# Fitting a nanobody to a greasy patch among charges

How do you cover an oily patch of protein surface when charged side chains crowd around it? Nonpolar groups favor burial, but a buried charge gives up its water and needs something in return. That is the problem posed by this largely helical site on a colicin D immunity protein domain-containing protein from a Deltaproteobacteria bacterium.

Here is the target: MTKRQKECLREYITLLRDFVAGKIDSAAFETSYLKKFKTEETELPEFAFLALDRLFADVDAYCGDINLRPSTLDGIGDEELRTSAKRALSQLAQIA

And here is our starting nanobody: EVQLAESGGGLVEPGGSLRLSCAASGRTDGATGMGWGRQAPGKQRELVATILRSGRTRYVDSVKGRFTISRDNAKNTVYLQMNSLKPEDTAVYYCNAAWFDEDDGLERSWGQGTQVTVSS

Predicted structure:
């Protein structure tokens, strides 16, 4: 990996780790993650890019309003999002 | 299991165009990415183009601006539009699908391949 790729990977790992540890809430994580991934121009290794894209789908499906989640059947809540983030963190740590 | 069937290969002159198709069947809803690789004679297979679940695409540098990957979800079909073809694009082109297994390891399945030959 290039220096820029390693830096980029570390930035994702830090964001994921902070969310998993409860240092930031789901709403803050959602905002930061969507912005970072949508504007990502670094060509990360394919394994990392695929893992982050899977997480993006879950973040995009996240709904913080519990009254809306059951009506859609495809929304996810705080704990499901945290589980998805933990999975992605584990994947990225394998190559860091 | 996913099954992949490629079509659209052939013989074309330099500067010509071809459109490859890959029909996917089976367990396609779990794929985290789909795409195309190619293998030229005496060389290792290389990934050429990938389309992710989000719709984001990625290309090897040698084909950027000339090849376009697209997906028709209703038909479970992935396409590779190849323009401005060069002799160095000659290869067997393989469709692939990728997913994460239960241990979050990356698994990939390949089709049988379709020959593309660019020659004057």
């Amino acid at each position: 990996m290039t220096k820029r790729q390693k830096e980029c990977l570390r930035e994702y790992i830090t964001l994921l780790r902070d969310f998993v540890a409860g240092k930031i809430d789901s709403a803050a994580f959602e905002t930061s993650y969507l912005k970072k991934f949508k504007t990502e121009e670094t060509e990360l290794p394919e394994f990392a890019f695929l893992a982050l894209d899977r997480l993006f789908a879950d973040v995009d499906a996240y709904c913080g309003d519990i009254n809306l989640r059951p009506s859609t059947l495809d929304g996810i809540g705080d704990e499901e999002l945290r589980t998805s983030a933990k999975r992605a963190l584990s994947q990225l740590a394998q190559i860091a | 299991e996913v099954q992949l069937a490629e079509s659209g290969g052939g013989l074309v002159e330099p500067g010509g165009s071809l459109r490859l198709s890959c029909a996917a069947s089976g367990r396609t809803d779990g794929a985290t990415g789909m795409g195309w690789g190619r293998q030229a004679p005496g060389k290792q297979r290389e990934l050429v183009a990938t389309i992710l679940r989000s719709g984001r695409t990625r290309y090897v540098d040698s084909v950027k601006g000339r090849f376009t990957i697209s997906r028709d979800n209703a038909k479970n079909t992935v396409y590779l539009q190849m323009n401005s073809l060069k002799p160095e694009d000659t290869a067997v082109y393989y469709c692939n699908a990728a997913w994460f297994d239960e241990d979050d390891g990356l698994e990939r399945s390949w089709g049988q391949g379709t020959q593309v030959t660019v020659s004057s």

Every structure and outcome we will discuss is a computed prediction, with no binding measurement behind it. Numbering runs sequentially along each chain, without any antibody scheme. Each step makes substitutions in the incumbent, the best binder so far, and is compared with it.

## 1. R56K

We begin in the binder's CDR2, where R56 hydrogen-bonds to the backbone of target F37 and E40 and rests against F37 and F49. The lysine variant scores above the start and becomes the incumbent. K56 makes the same contacts, so they leave the gain unexplained.

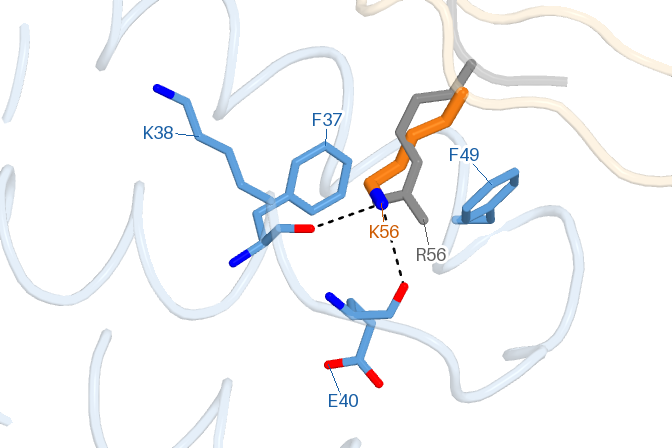
R56K beside target F37, K38, E40 and F49, with the old side chain gray, the new one orange and target residues blue. Only one of the repeated predictions is pictured each time, with dashes for its possible hydrogen bonds; the text goes by what most predictions agree on, which may be fewer bonds.

## 2. R58F

Nearby, binder R58 touches target E43 and F49 and hydrogen-bonds to the L44 backbone. Phenylalanine here ranks lower and is dropped. The ring touches only F49. Binder T50 gains a hydrogen bond to target E46, and binder L106 a contact with F47, but these apparently cannot repay the arginine's lost interactions.

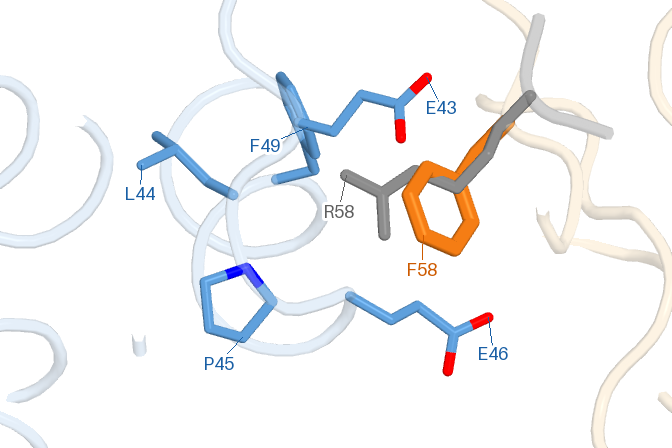
R58F with target E43, L44, E46 and F49.

## 3. F100Y

Over in CDR3, F100 nestles among target F47, L50, A51 and R54. Adding a hydroxyl is predicted to be strongly deleterious. No reliable complex emerges, perhaps because this mostly nonpolar spot offers the hydroxyl neither room nor a partner.

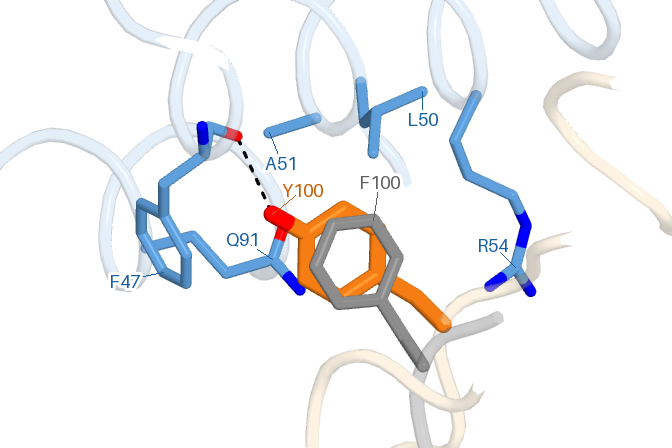
F100Y with target F47, L50, A51, R54 and Q91.

## 4. L52F, R58F

Now R58F is paired with a substitution at CDR2's L52, which lies against target F49 and D53. The pair is predicted to be neutral, and the incumbent stays.

F52 extends its reach to target E46 and L50. Binder F58, L47 and T50 also gather around E46, with T50 hydrogen-bonding to it. Meanwhile binder K56 loses target F49, and binder D104 loses Q91. Since R58F alone was a setback, the larger residue at 52 seems to compensate.

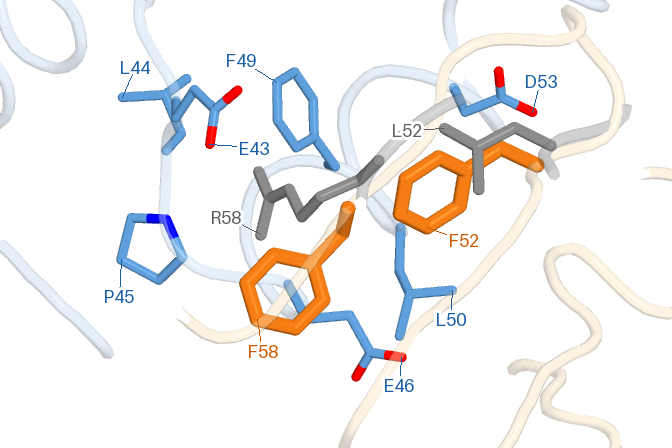
L52F and R58F with target E43, E46, F49, L50 and D53.

## 5. L52F, R58F, D104G

Take the same pair and add D104G. This CDR3 aspartate forms salt bridges with target R54 and R87 and touches Q91. The triple variant is superior by the score, and all three substitutions carry forward.

The cluster around target E46 reappears, and G104 hydrogen-bonds through its backbone to target Q91. Comparison with step 4 credits the glycine, at least in this background. Why would losing salt bridges help? Exposed ones often barely repay their desolvation, and glycine may let the loop settle more comfortably.

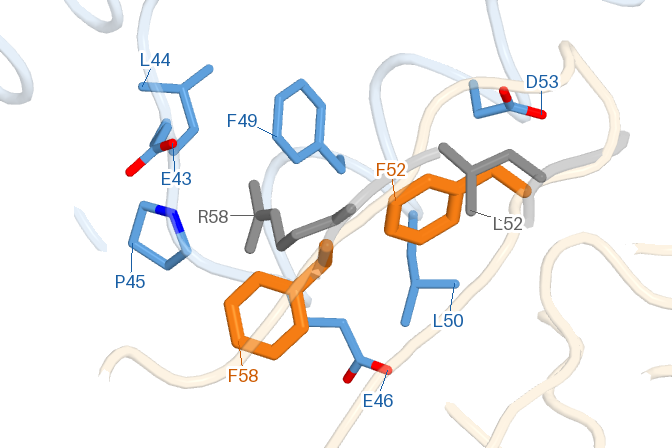
L52F and R58F with target E46, F49, L50 and D53.

## 6. G33L

In CDR1, G33 only grazes target L50. The leucine variant scores far below the incumbent, and no dependable binding mode is found. A sparse contact need not mean free space: the side chain may collide with its neighbors or distort the loop.

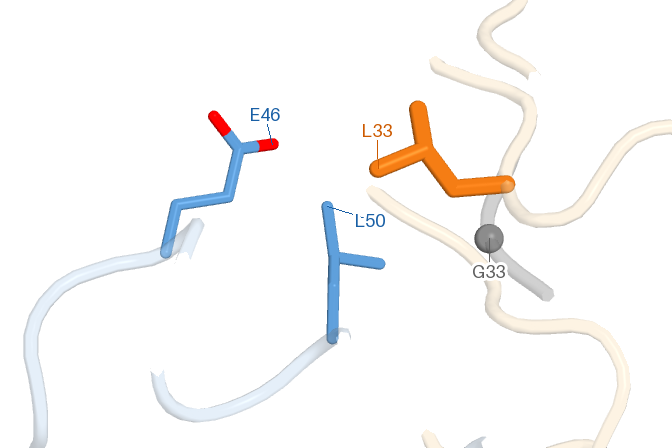
G33L with target E46 and L50.

## 7. F52Y, S54Q, K56R

Here we alter three CDR2 residues. F52 spans target E46, F49, L50 and D53, S54 hydrogen-bonds to D53 and touches F37 and F56, and K56 bonds to the F37 and E40 backbone. The variant ranks far lower, with no trustworthy placement. Arginine at 56 was compatible with the starting complex, so the bulkier residues at 52 and 54 are likelier suspects, though neither is isolated.

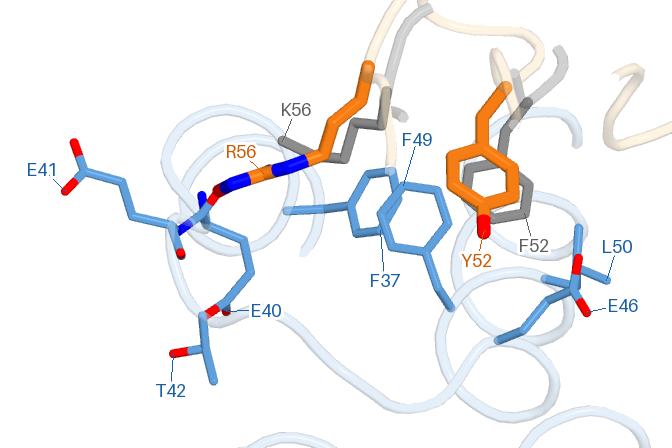
F52Y and K56R with target F37, E40, E46, F49 and L50.

## 8. F58A, F100Y, L106F

Binder F58 leans on target E46, F100 sits in the patch around F47 and L50, and L106 covers those same two residues. Substituting all three is far inferior by the score, and the complex becomes uncertain. F100Y did as much alone, so we learn little about its companions.

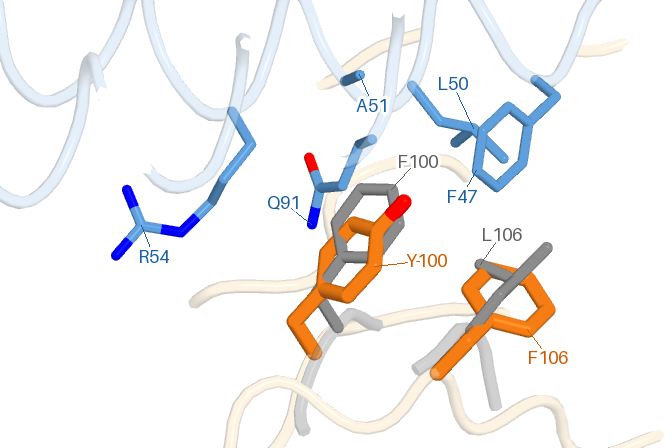
F100Y and L106F laid onto the incumbent's pose, with target F47, L50, A51, R54 and Q91.

## 9. T32G

CDR1's T32 touches target L50 and hydrogen-bonds to its backbone. Removing the side chain is predicted to be highly deleterious. G32 merely brushes L50 and D53, while binder T50 loses its packing on target E46 and G104 its bond to Q91. The threonine plausibly steadies the wider interface.

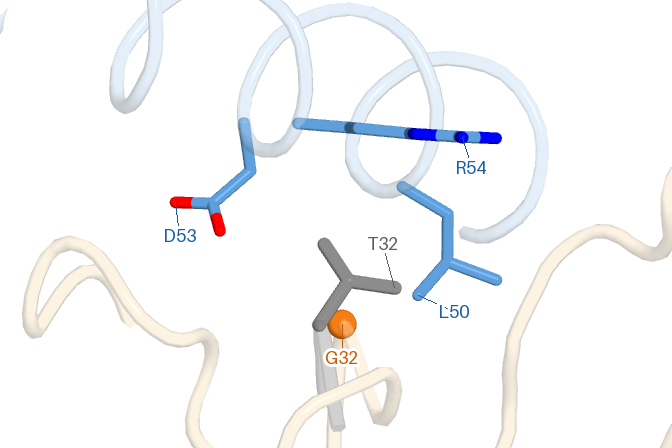
T32G with target L50, D53 and R54.

## 10. D103G

CDR3's D103 has no lasting contact with the target. Glycine scores about level with it and is not adopted. It makes no steady contact either, consistent with a position outside the interface.

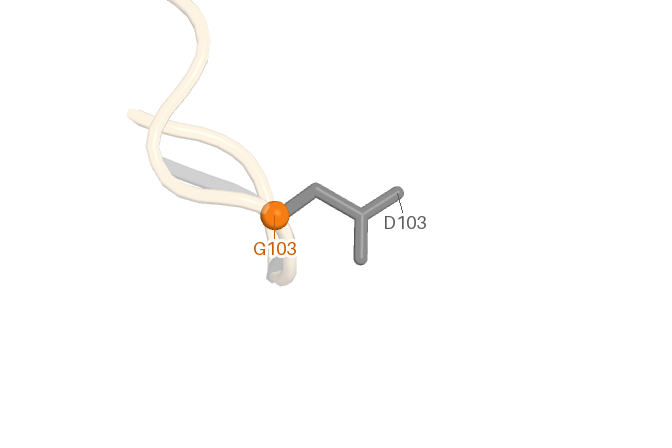
D103G, with no target residue near enough to draw.

## 11. F52L, R53S, T57V

Back in CDR2, F52 reaches from target E46 to D53, R53 bonds to D53 through its own backbone, and T57 skims F49. This combination ranks much lower. S53 and V57 preserve their predecessors' contacts, but L52 no longer reaches E46, and binder A98 loses target L50. Thinner packing is a plausible cause, though the three effects are not separated.

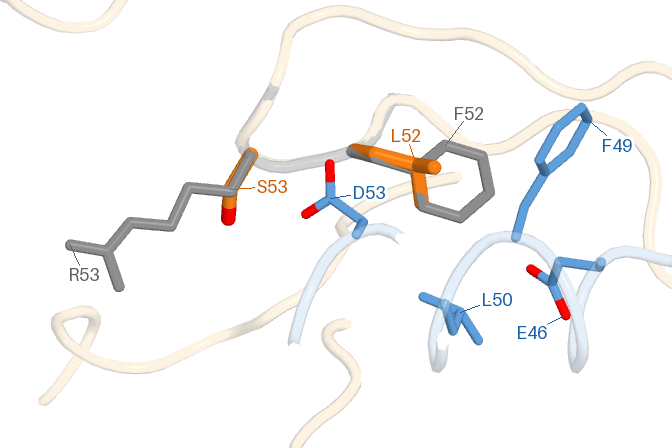
F52L and R53S with target E46, F49, L50 and D53.

## 12. F58R

Suppose we restore arginine at 58, where the binder's phenylalanine rests on target E46. The reversion scores far below the incumbent. R58 makes a salt bridge to target E43 and bonds to the L44 backbone, but the binder shifts, and its L47 and T50 let go of E46.

Recall that arginine was preferred in step 2. The choice evidently depends on context, with phenylalanine favored once F52 and G104 are present.

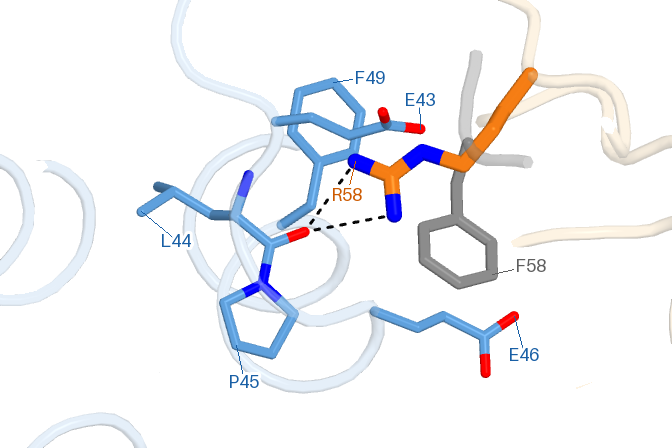
F58R with target E43, L44, P45 and E46.

## 13. G33L, R53G

Binder G33 sits at the edge of target L50, and R53 offers D53 a backbone hydrogen bond. Substituting both is far inferior by the score and yields no credible complex. G33L did that by itself, so R53G cannot be judged here.

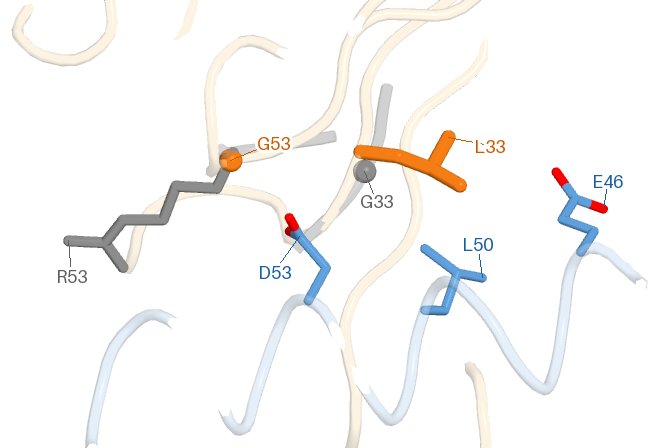
G33L and R53G with target E46, L50 and D53.

## 14. S54P, T57S, F100Y

Binder S54 hydrogen-bonds to target D53, T57 barely meets F49, and F100 lies against F47, L50 and A51. The variant ranks far lower, with its placement unresolved. Proline removes both a hydroxyl and a backbone NH, which could hurt, but F100Y may be explanation enough.

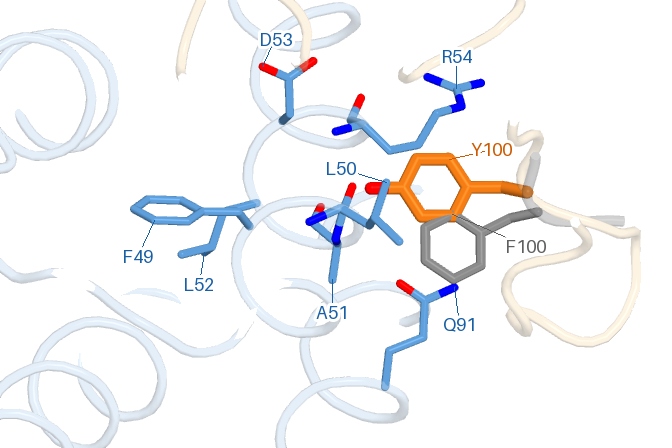
F100Y laid onto the incumbent's pose, with target L50, A51, R54 and Q91.

## 15. G30I, R53G

CDR1's G30 makes no persistent target contact, and CDR2's R53 holds target D53 only through its backbone. The pair is predicted to be beneficial and becomes the incumbent.

G53 keeps the backbone bond, and I30 still lacks a steady partner. Binder T32 trades its hydrogen bond to target L50 for packing against D53 and R54. The loops may have adjusted to one another, but we cannot credit either substitution alone.

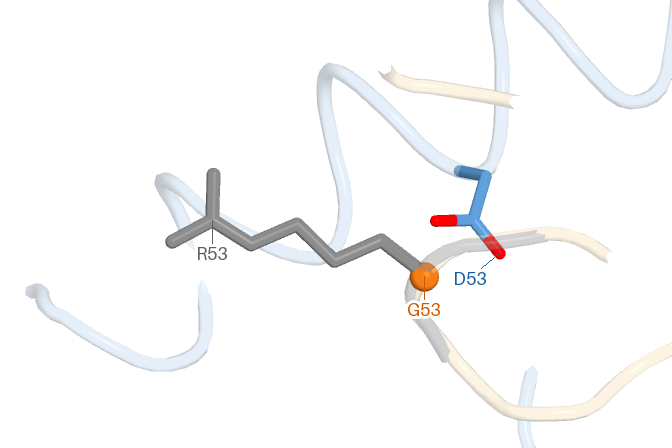
R53G with target D53.

## 16. G33L

In this new background, we again put leucine at binder G33, which just reaches target L50. It scores far below the incumbent, once more without a reliable complex. Whatever restricts this position appears to persist.

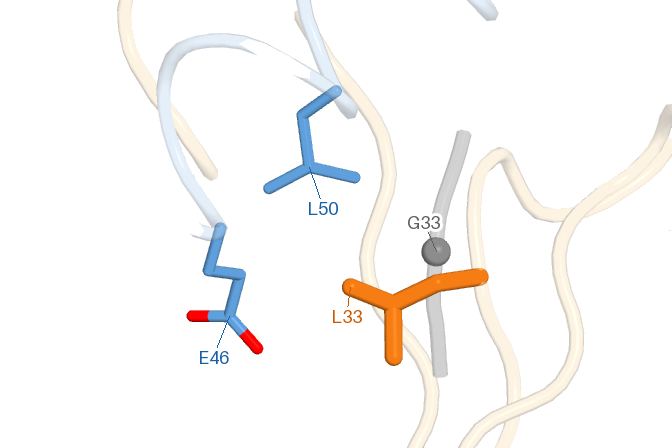
G33L with target E46 and L50.

## 17. F52Y, F100L, E102D

Binder F52 covers target E46, F49, L50 and D53, F100 contacts F47, L50, A51, R54 and Q91, and E102 grazes R87. Together the substitutions are predicted to be strongly deleterious.

Y52 loses E46, L100 loses R54, and D102 has no stable partner. Binder K56 gains contacts with target K38, but T32 slips off R54, and the L47 contact and T50 hydrogen bond with E46 vanish. Poorer packing at both phenylalanine positions may be responsible, although no single substitution is isolated.

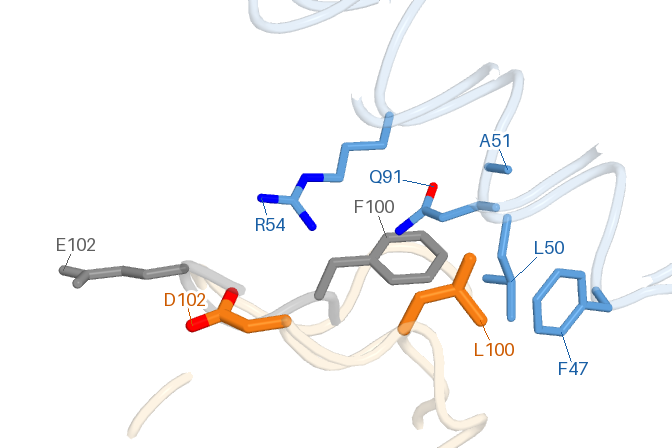
F100L and E102D with target F47, L50, A51, R54 and Q91.

## What this target wants

The best design comes from step 15 and carries G30I, L52F, R53G, R56K, R58F and D104G. It ranks far higher than the start, and its interface is predicted with confidence.

Its sequence is: EVQLAESGGGLVEPGGSLRLSCAASGRTDIATGMGWGRQAPGKQRELVATIFGSGKTFYVDSVKGRFTISRDNAKNTVYLQMNSLKPEDTAVYYCNAAWFDEDGGLERSWGQGTQVTVSS

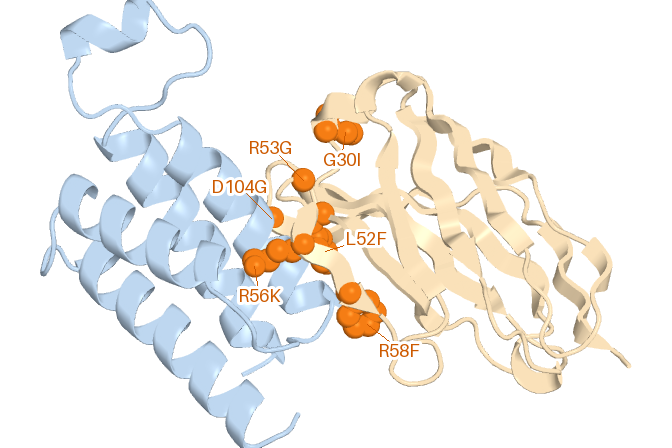
The whole final complex, with the target pale blue, the binder pale orange and side chains that differ from the start as orange spheres.

The predictions favor a nonpolar cover for target F47, F49, L50 and A51, supplied by binder F52, A98, F100 and L106, with T32 alongside. They favor phenylalanine at 58 in the company of F52 and G104, where it joins binder L47 and T50 around target E46.

Around that core, the modelled hydrogen bonds come from binder G53 and S54 to target D53, K56 to the F37 and E40 backbone, T50 to E46, and G104 to Q91. Binder K64 and R108 pair with target E43 and E46, though those charges are never varied.

The predictions argue against tyrosine at 100, leucine at 33 and glycine at 32. They also caution against adding salt bridges for their own sake: at 58 and 104, the favored design does without them.